The binder covers a patch made of one lysine- and proline-rich strand edge, the loop after it, and a neighbouring stretch of loop and helix. The patch is greasy in the middle, with charged residues around it. The target is a cupin domain-containing protein from the Bacteroidota/Chlorobiota group, and the binder is a 76-residue minibinder. Every binding change below reflects how a structure prediction model rated that variant's interface; structures and outcomes alike were computed, not measured.

Target sequence: MSKTAEYWINSLALKPHPEGGYYREVYRSEEELKQHSLPLRYAGDRAFATSIFFLLKNNQISAFHRIQSDETWHCYAGVTLELFVLQTDGSLAHLLLGSQVERGEYLQVTIPRQHWFAARLVEQQGYALLGCTVAPGFHFDDFELANRKELIDRYPKHAEIISALTYD

Starting binder sequence: QKYFFDDDDDDEEQFEMYLKFLLKRYKSSKRVNPDLNYESFLKKKKKYLKFLMETFSEEQVEEFLKRFRKEVKKSQ

Predicted structure:
Amino acid sequence: MSKTAEYWINSLALKPHPEGGYYREVYRSEEELKQHSLPLRYAGDRAFATSIFFLLKNNQISAFHRIQSDETWHCYAGVTLELFVLQTDGSLAHLLLGSQVERGEYLQVTIPRQHWFAARLVEQQGYALLGCTVAPGFHFDDFELANRKELIDRYPKHAEIISALTYD
Amino acid sequence: QKYFFDDDDDDEEQFEMYLKFLLKRYKSSKRVNPDLNYESFLKKKKKYLKFLMETFSEEQVEEFLKRFRKEVKKSQ
Repeated sequence: MSKTAEYWINSLALKPHPEGGYYREVYRSEEELKQHSLPLRYAGDRAFATSIFFLLKNNQISAFHRIQSDETWHCYAGVTLELFVLQTDGSLAHLLLGSQVERGEYLQVTIPRQHWFAARLVEQQGYALLGCTVAPGFHFDDFELANRKELIDRYPKHAEIISALTYD
Repeated sequence: QKYFFDDDDDDEEQFEMYLKFLLKRYKSSKRVNPDLNYESFLKKKKKYLKFLMETFSEEQVEEFLKRFRKEVKKSQ
């Protein structure tokens, strides 16, 4: 019998995330980069890196957001997840995260800093278990959740997917 | 080498995280609509409030909303 979302949530002690899905931070470097050694966009010290487990199930989404660091997503288990990344030139990158490499799925994807991105399951049924690593490490001050109207105004050609992957 | 956290304080950590994220949503909405206030914002967040009630006790939700209102007034 295949493992379920509930198996992973319980086995990995995942917690509900307020923006959707389940997560748990499993690594935070003890050492920090001092603010004066970081690019000016950082408002304080940052860990060298942080890593979480992340799980989406069924129709849950990771709504459009961005941070100040690169973020790498790793596929661990479950069904295919789709990532949408708004590019600086106004285009939309669409990437599939999953284990079927022969079908163009990626086992890992790095989202570059300061890009708006969102995710959902392709089938909106089942689950996907992932690892997400951020370097310099995650800090809530870097996190920005997209406003639907504001993002559509910036990217009007992508209004439909933005509406589907924002909470407003 | 430090792979996992012991998470015996889950409820408090979850509570604080949810508050921080709702405040981010408020600040984002306030930027777009400067006339936004506590009451008008929450009227549009029924799904979020339903999620809180499914995750936390009624007493915890009341404390959550009390803290949220306090933080919104500080940012005036």

On the target, Lys15, Pro16, His17, Pro18 and Tyr23 form one side of the patch, and Phe140 and Phe143 the greasy other side. Glu19 and Glu150 supply negative charge. The binder laid its helix 1 across all of this, while helix 3 touched the prolines. This starting binder was the first working design.

## Mutant 1: Y18F + K45L

In helix 1, the binder's Tyr18 packed on the target's Pro16 and Pro18, and its side chain hydrogen-bonded to the backbone of Pro16. Lys45, in a loop, only grazed Asp168. The binder was changed by Y18F + K45L. What followed for binding, by prediction, was no net effect, so neither change was kept. Phe18 lost the hydrogen bond but packed on Pro16, His17 and Pro18; greasy contact may have offset the lost polar one. Leu45 touched nothing steadily.

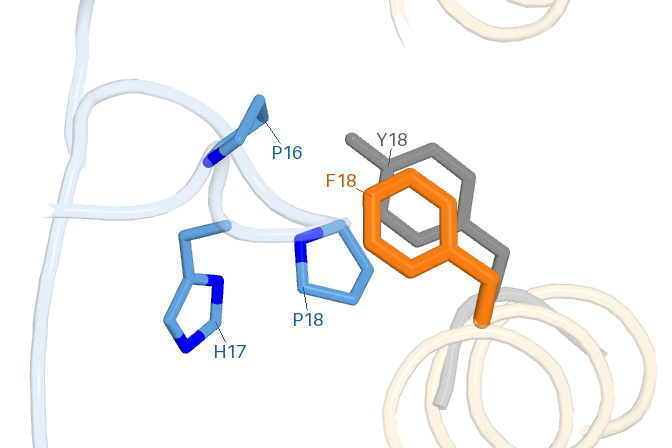
Close-up of Y18F, with the old side chain gray, the new one orange and the target's Pro16, His17 and Pro18 blue. In every panel, a dashed line is a polar contact in that particular model; the text goes by what most predictions agree on, which may be fewer bonds.

## Mutant 2: D10S + E13A

Asp10, early in helix 1, packed on the target's Lys15; Glu13 had no steady contact. Predicted affinity for the D10S + E13A variant stayed about the same, and the working design was unchanged. Neither new residue touched the target, and hydrogen bonds from Gln14 and Lys24 disappeared as well. The contacts alone would suggest a loss, so they don't explain this result.

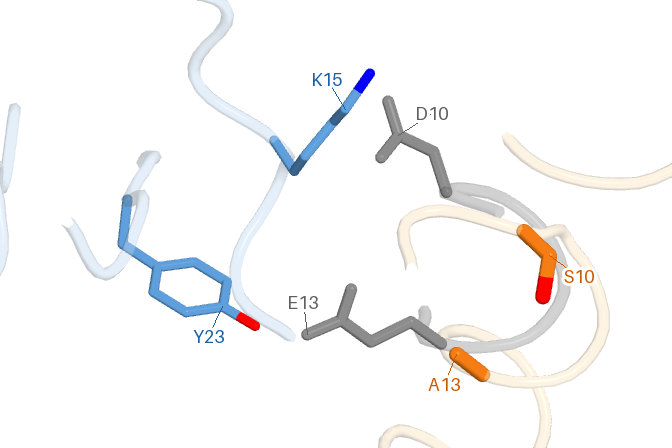
Close-up of D10S + E13A, with the target's Lys15 and Tyr23.

## Mutant 3: F5Y + F51Y

Phe51, in helix 3, packed on the target's Pro16, while Phe5 sat in a loop away from the target. F5Y + F51Y in the binder was expected to lower affinity for the target, and both changes were dropped. The model could not place this mutant reliably, so its contacts can't be read. A polar hydroxyl beside the prolines may have suited them poorly, but the two changes were not separated.

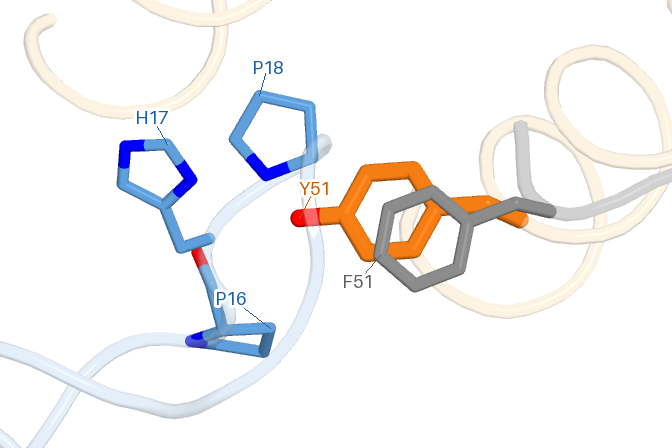
Close-up of F51Y, with the target's Pro16, His17 and Pro18.

## Mutant 4: F4L + F5H + K24R

Phe4 and Phe5 were loop residues without steady contacts. Lys24, in helix 1, packed on the target's Phe140 and hydrogen-bonded to the backbone of Phe140 and Phe143. Following F4L + F5H + K24R, this binder was predicted to bind the target far more weakly, and the working design stood. No trustworthy placement came out, so the contacts offer no reason and no single change can be blamed.

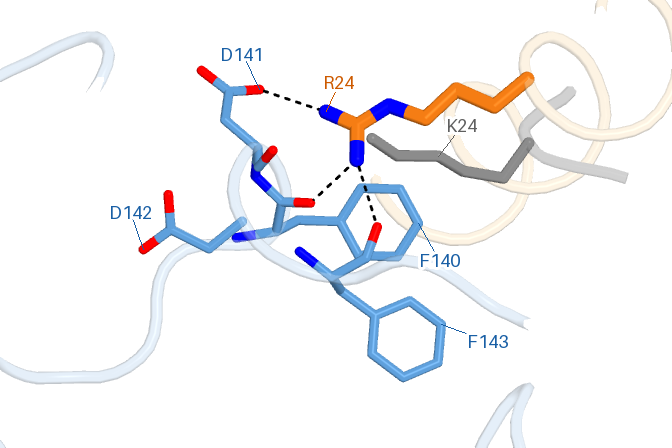
Close-up of K24R, with the target's Phe140, Asp141, Asp142 and Phe143.

## Mutant 5: M17F + K24L

Met17, in helix 1, packed on the target's Pro18 and Tyr23; Lys24 had the contacts just described. Now, when it came to M17F + K24L, predicted binding to the target got better, and both changes were carried forward. Phe17 reached His17, Pro18, Tyr23 and Phe140, and Leu24 packed on Phe140 and Phe143. Asp10 also gained a salt bridge with Lys15, while Gln14 lost its hydrogen bond. More greasy contact probably helped, though the pair's shares are unknown.

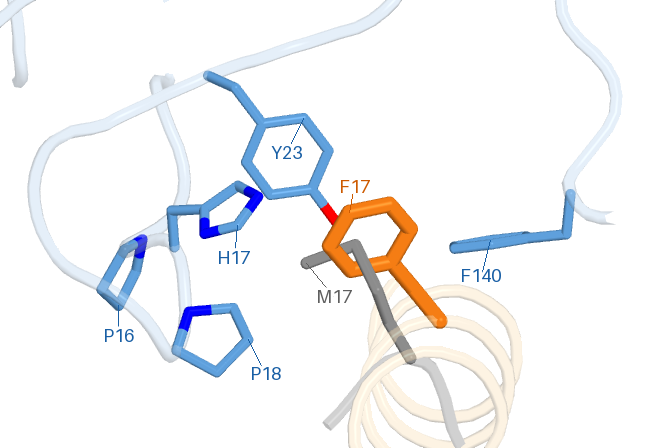
Close-up of M17F, with the target's Pro16, His17, Pro18, Tyr23 and Phe140.

## Mutant 6: D10E + F21V + R31K

Asp10 packed on and salt-bridged Lys15. Phe21, mid-helix 1, packed on His17, Pro18, Glu19, Phe140 and Phe143. Arg31, near that helix's end, salt-bridged Glu144 and Glu150. The binder was changed by D10E + F21V + R31K. What followed for binding was a predicted impairment, and none of the three was kept. Glu10 only grazed Lys15, Val21 lost His17 and Phe143, and Lys31 kept Glu150 alone. Weakened charge pairing is a plausible reason, but the changes came together.

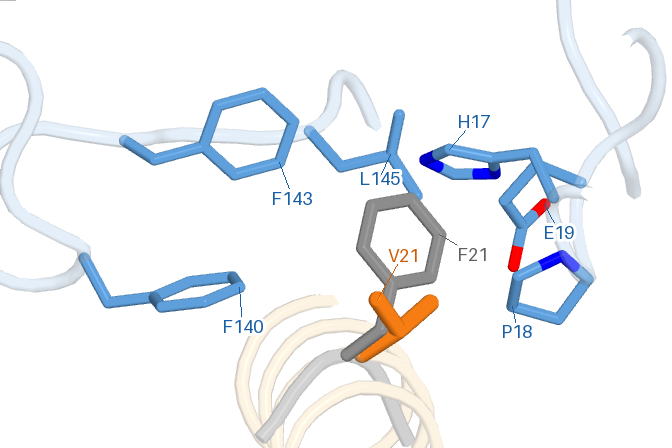
Close-up of F21V, with the target's His17, Pro18, Glu19, Phe140, Phe143 and Leu145.

## Mutant 7: Y18F + F21V + V32N

Tyr18 packed on Pro18 and bonded to the backbone of Pro16; Phe21 had its five contacts; Val32, near the end of helix 1, packed on Asn147 and Glu150. Predicted affinity for the Y18F + F21V + V32N variant went up, and all three changes joined the working design. Phe18 packed on Pro16, His17 and Pro18, while Val21 kept Pro18, Glu19 and Phe140. Asn32 hydrogen-bonded to Asn147 and Glu150, which suits its polar side chain. Asp10 lost its contacts with Lys15, but Gln14 regained its bond to Pro16's backbone.

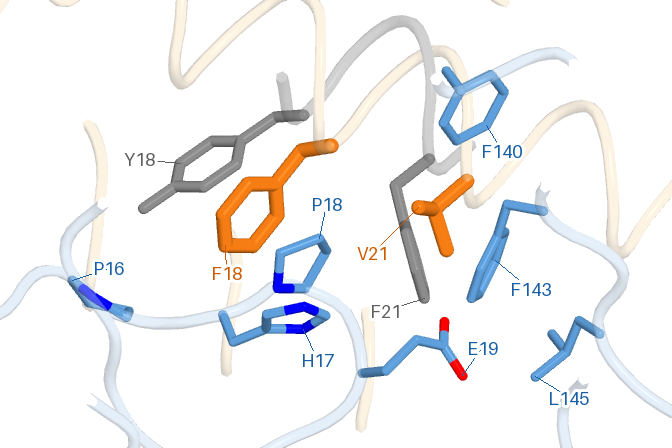
Close-up of Y18F + F21V, with the target's Pro16, His17, Pro18, Glu19, Phe140, Phe143 and Leu145.

## Mutant 8: F17R + K20F

Phe17 packed on His17, Pro18, Tyr23 and Phe140; Lys20, one turn along, packed on Phe140. F17R + K20F in the binder was expected to lower affinity for the target by a large margin, and the working design stayed put. The model gave no dependable placement. Arginine would put a charge into a largely greasy spot, a likely problem, though K20F was never tested without it.

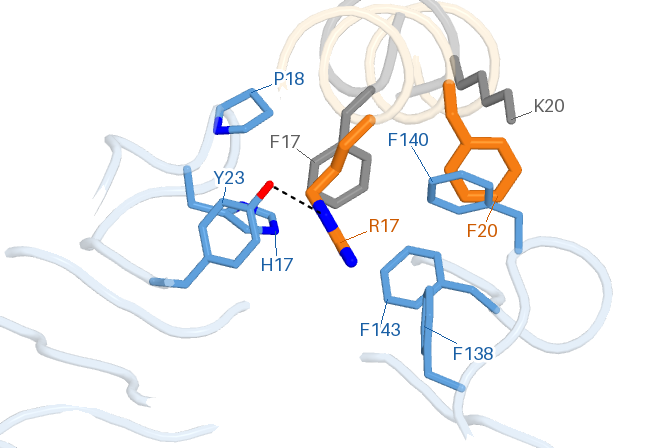
Close-up of F17R + K20F, with the target's His17, Pro18, Tyr23, Phe138, Phe140 and Phe143.

## Mutant 9: Y3S + D9E

Tyr3 lay in a loop with no steady contact. Asp9, at the start of helix 1, packed on Lys15 and salt-bridged the target's Lys15 and Arg24. Following Y3S + D9E, this binder was predicted to bind the target about as strongly as before, and neither change was kept. Glu9 touched nothing steadily, nor did Ser3. The charge pairs at this edge may matter little.

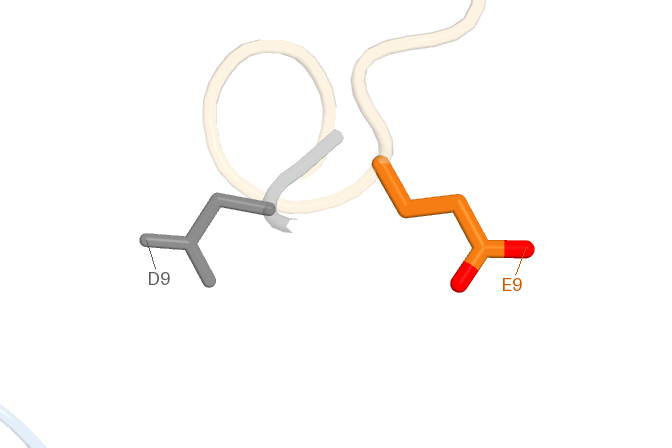
Close-up of D9E, with the old binder laid onto the new pose and no target residue close enough to be drawn.

## Mutant 10: D7P + R31K

Asp7, in a loop, grazed the target's Arg24, and Arg31 salt-bridged Glu150. Now, when it came to D7P + R31K, predicted binding to the target got worse, and the working design was retained. Pro7 had no contact, and Lys31 only brushed Glu150. Asn32 also lost its packing there. The weaker charge pairing at Glu150 may be the reason, but D7P was not ruled out.

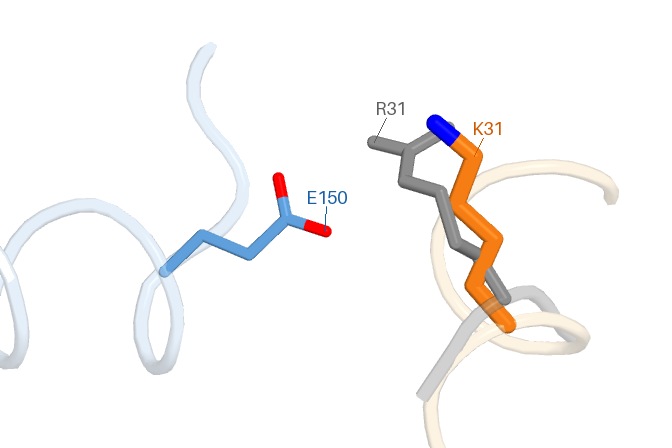
Close-up of R31K, with the target's Glu150.

## Mutant 11: Y3I + F17M + F18D

Tyr3 was still free of the target. Phe17 packed on His17, Pro18, Tyr23 and Phe140, and Phe18 on Pro16, His17 and Pro18. The binder was changed by Y3I + F17M + F18D. What followed for binding was a large predicted impairment, and all three changes were discarded. The mutant had no reliable placement. A charged aspartate against prolines is a likely culprit, but it was not isolated.

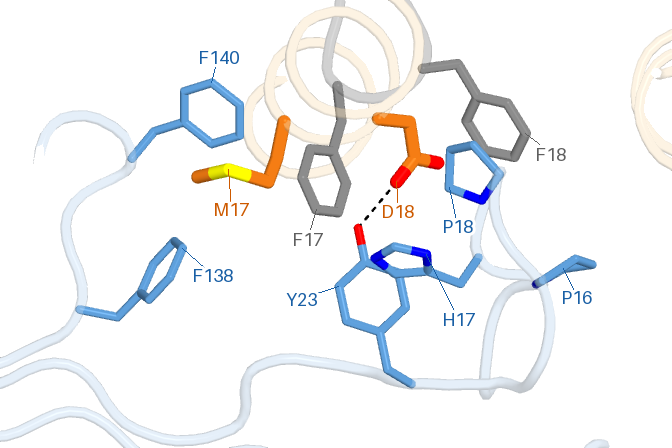
Close-up of F17M + F18D, with the target's Pro16, His17, Pro18, Tyr23, Phe138 and Phe140.

## Mutant 12: Y3S + F51L

Tyr3 made no steady contact, while Phe51, in helix 3, packed on Pro16, His17 and Pro18. Predicted affinity for the Y3S + F51L variant went up, and both changes were carried forward. Yet Leu51 packed only on Pro18, Ser3 touched nothing, and Lys45 lost a hydrogen bond to Asp168's backbone. With fewer contacts than before, the interface does not explain the gain.

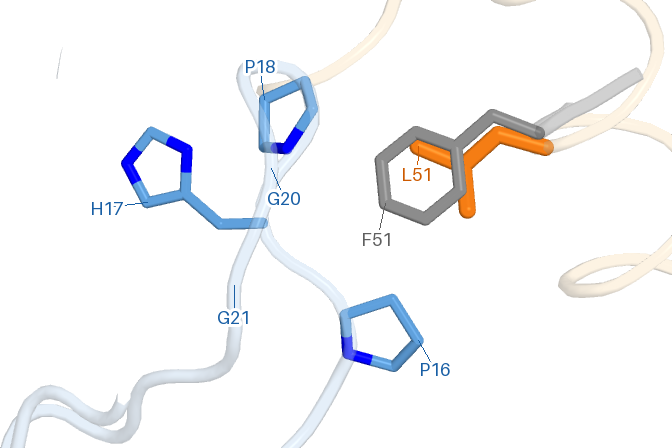
Close-up of F51L, with the target's Pro16, His17, Pro18, Gly20 and Gly21.

## Mutant 13: D10W + R31Q

Asp10 now hydrogen-bonded to Lys15 through its own backbone, and Arg31 salt-bridged Glu150. D10W + R31Q in the binder was expected to lower affinity for the target, so the working design held. Trp10 made no steady contact. Gln31 kept a hydrogen bond to Glu150 but, being uncharged, could not keep the salt bridge, which may account for some of the loss.

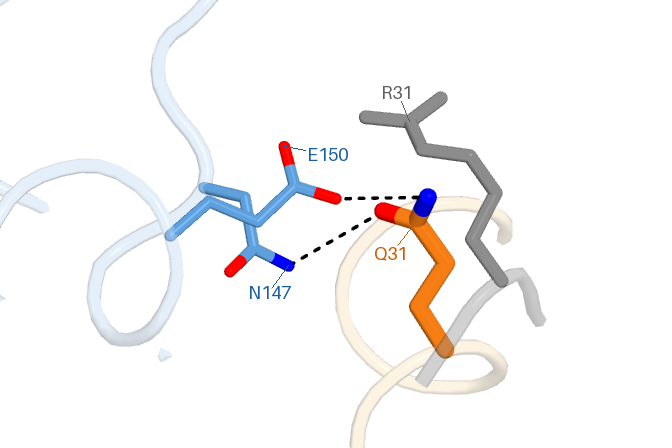
Close-up of R31Q, with the target's Asn147 and Glu150.

## Mutant 14: Q14F + R25E + R31K

Gln14 packed on Lys15 and bonded to Pro16's backbone. Arg25, in helix 1, salt-bridged Glu19 and packed on Tyr167; Arg31 paired with Glu150. Following Q14F + R25E + R31K, this binder was predicted to bind the target far more weakly, and nothing was carried forward. No placement could be trusted. Glu25 would set negative charge against Glu19, a likely source of trouble among three joint changes.

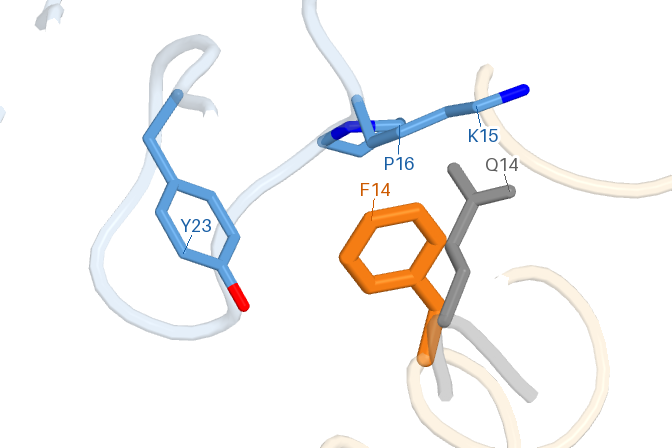
Close-up of Q14F, with the target's Lys15, Pro16 and Tyr23.

## Mutant 15: F18Y + R25Y + R31K

Phe18 packed on Pro16, His17 and Pro18; Arg25 and Arg31 held Glu19 and Glu150. Now, when it came to F18Y + R25Y + R31K, predicted binding to the target got far worse, and the working design remained. The binder shifted. Tyr18 bonded to Pro16's backbone, Lys31 kept its salt bridge, and Tyr25 packed on Leu145 and Tyr167. Losing the positive charge opposite Glu19 may have cost most, though this wasn't isolated.

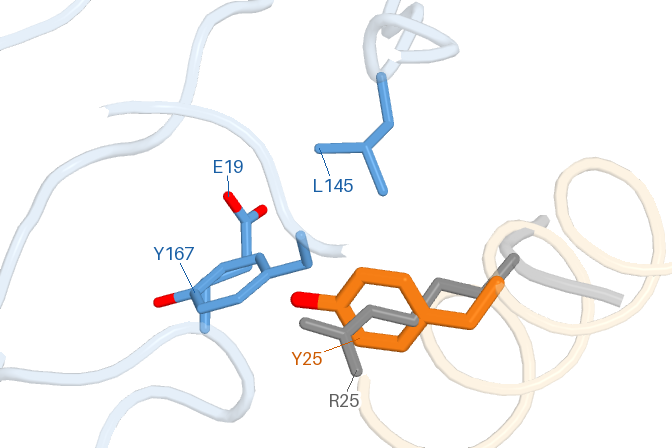
Close-up of R25Y, with the target's Glu19, Leu145 and Tyr167.

## Mutant 16: R25F + R31N

Arg25 and Arg31 still formed their salt bridges with Glu19 and Glu150. The binder was changed by R25F + R31N. What followed for binding was a severe predicted impairment, and both changes were set aside. Phe25 packed on Leu145, Ala146 and Asn147, Asn31 touched nothing steadily, and the binder shifted again. Both salt bridges were gone, the probable reason, since new greasy contacts did not make up for them.

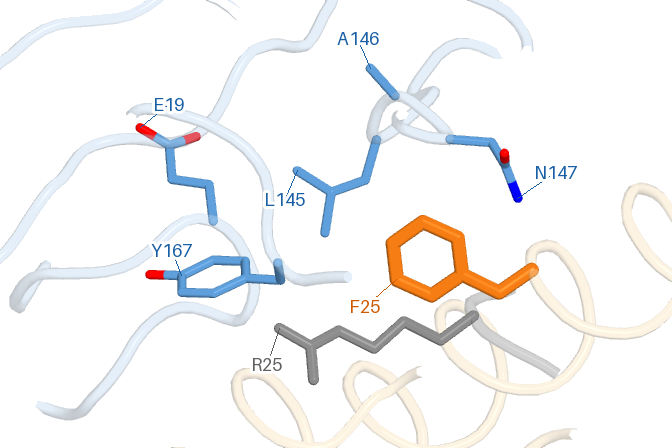
Close-up of R25F, with the target's Glu19, Leu145, Ala146, Asn147 and Tyr167.

## Mutant 17: F18V + Y48D

Phe18 packed on Pro16, His17 and Pro18, and Tyr48, in helix 3, on Pro18. Predicted affinity for the F18V + Y48D variant went down, and the working design was left alone. Val18 kept only Pro18, and Asp48 made no steady contact. Gln14 and Ser28 gained hydrogen bonds, to Tyr23 and Asn147, without rescuing the result. Less greasy surface over the prolines is the likely reason.

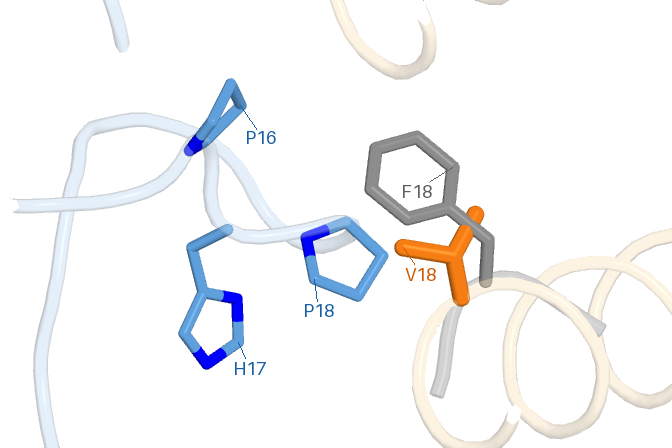
Close-up of F18V, with the target's Pro16, His17 and Pro18.

## Mutant 18: F18Y + S29R + L51Y

Phe18 had the same three contacts, Ser29 grazed Asn147 near the end of helix 1, and Leu51 packed on Pro18. F18Y + S29R + L51Y in the binder was expected to lower affinity for the target by a large margin, and none was kept. Tyr18 bonded to Pro16's backbone but lost His17, Arg29 merely grazed Asp168, and Tyr51 had no steady contact. Lost packing on the prolines may be to blame, with the shares unknown.

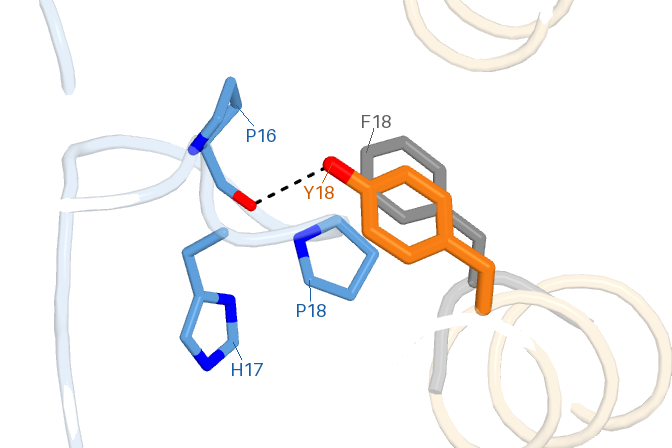
Close-up of F18Y, with the target's Pro16, His17 and Pro18.

## What this target wants

The best design overall was the working design set by Y3S + F51L. It also carried M17F, Y18F, F21V, K24L and V32N, and its predicted binding was far better than the starting binder's.

Final binder sequence: QKSFFDDDDDDEEQFEFFLKVLLLRYKSSKRNNPDLNYESFLKKKKKYLKLLMETFSEEQVEEFLKRFRKEVKKSQ

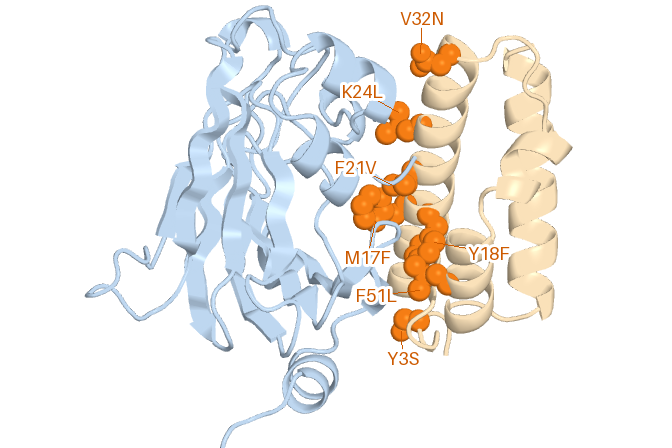
The whole final complex, with the target pale blue, the binder pale orange, and the side chains that differ from the start as orange spheres.

The predictions favor a greasy helix 1 flanked by positive charge. Positions 17 and 18 carry its centre, and phenylalanine served at both, over His17, the prolines, Tyr23 and Phe140. Every later departure from Phe17 or Phe18 came with a loss, always alongside other changes. At 18, tyrosine and phenylalanine ranked alike in the starting binder, so the preference may depend on the surroundings. Leucine at 24 and valine at 21 suit Phe140, although valine appeared in both a weaker and a stronger mutant.

Arginine is favored at 25, facing Glu19, and at 31, facing Glu150. Every replacement there accompanied a predicted loss, but position 25 was never changed without 31. Asparagine at 32 offers hydrogen bonds near Glu150. In helix 3, a greasy residue at 51 looks safer than tyrosine, with leucine in the best design for reasons the contacts leave open. The edge near Lys15 seems more forgiving, since serine at 10 and glutamate at 9 changed little.

What the predictions advise against is charge in the greasy centre, negative charge facing Glu19, and trading the arginines for greasy contact. Most changes came in groups, so these are leanings to test singly, and whether any of these designs binds remains unknown.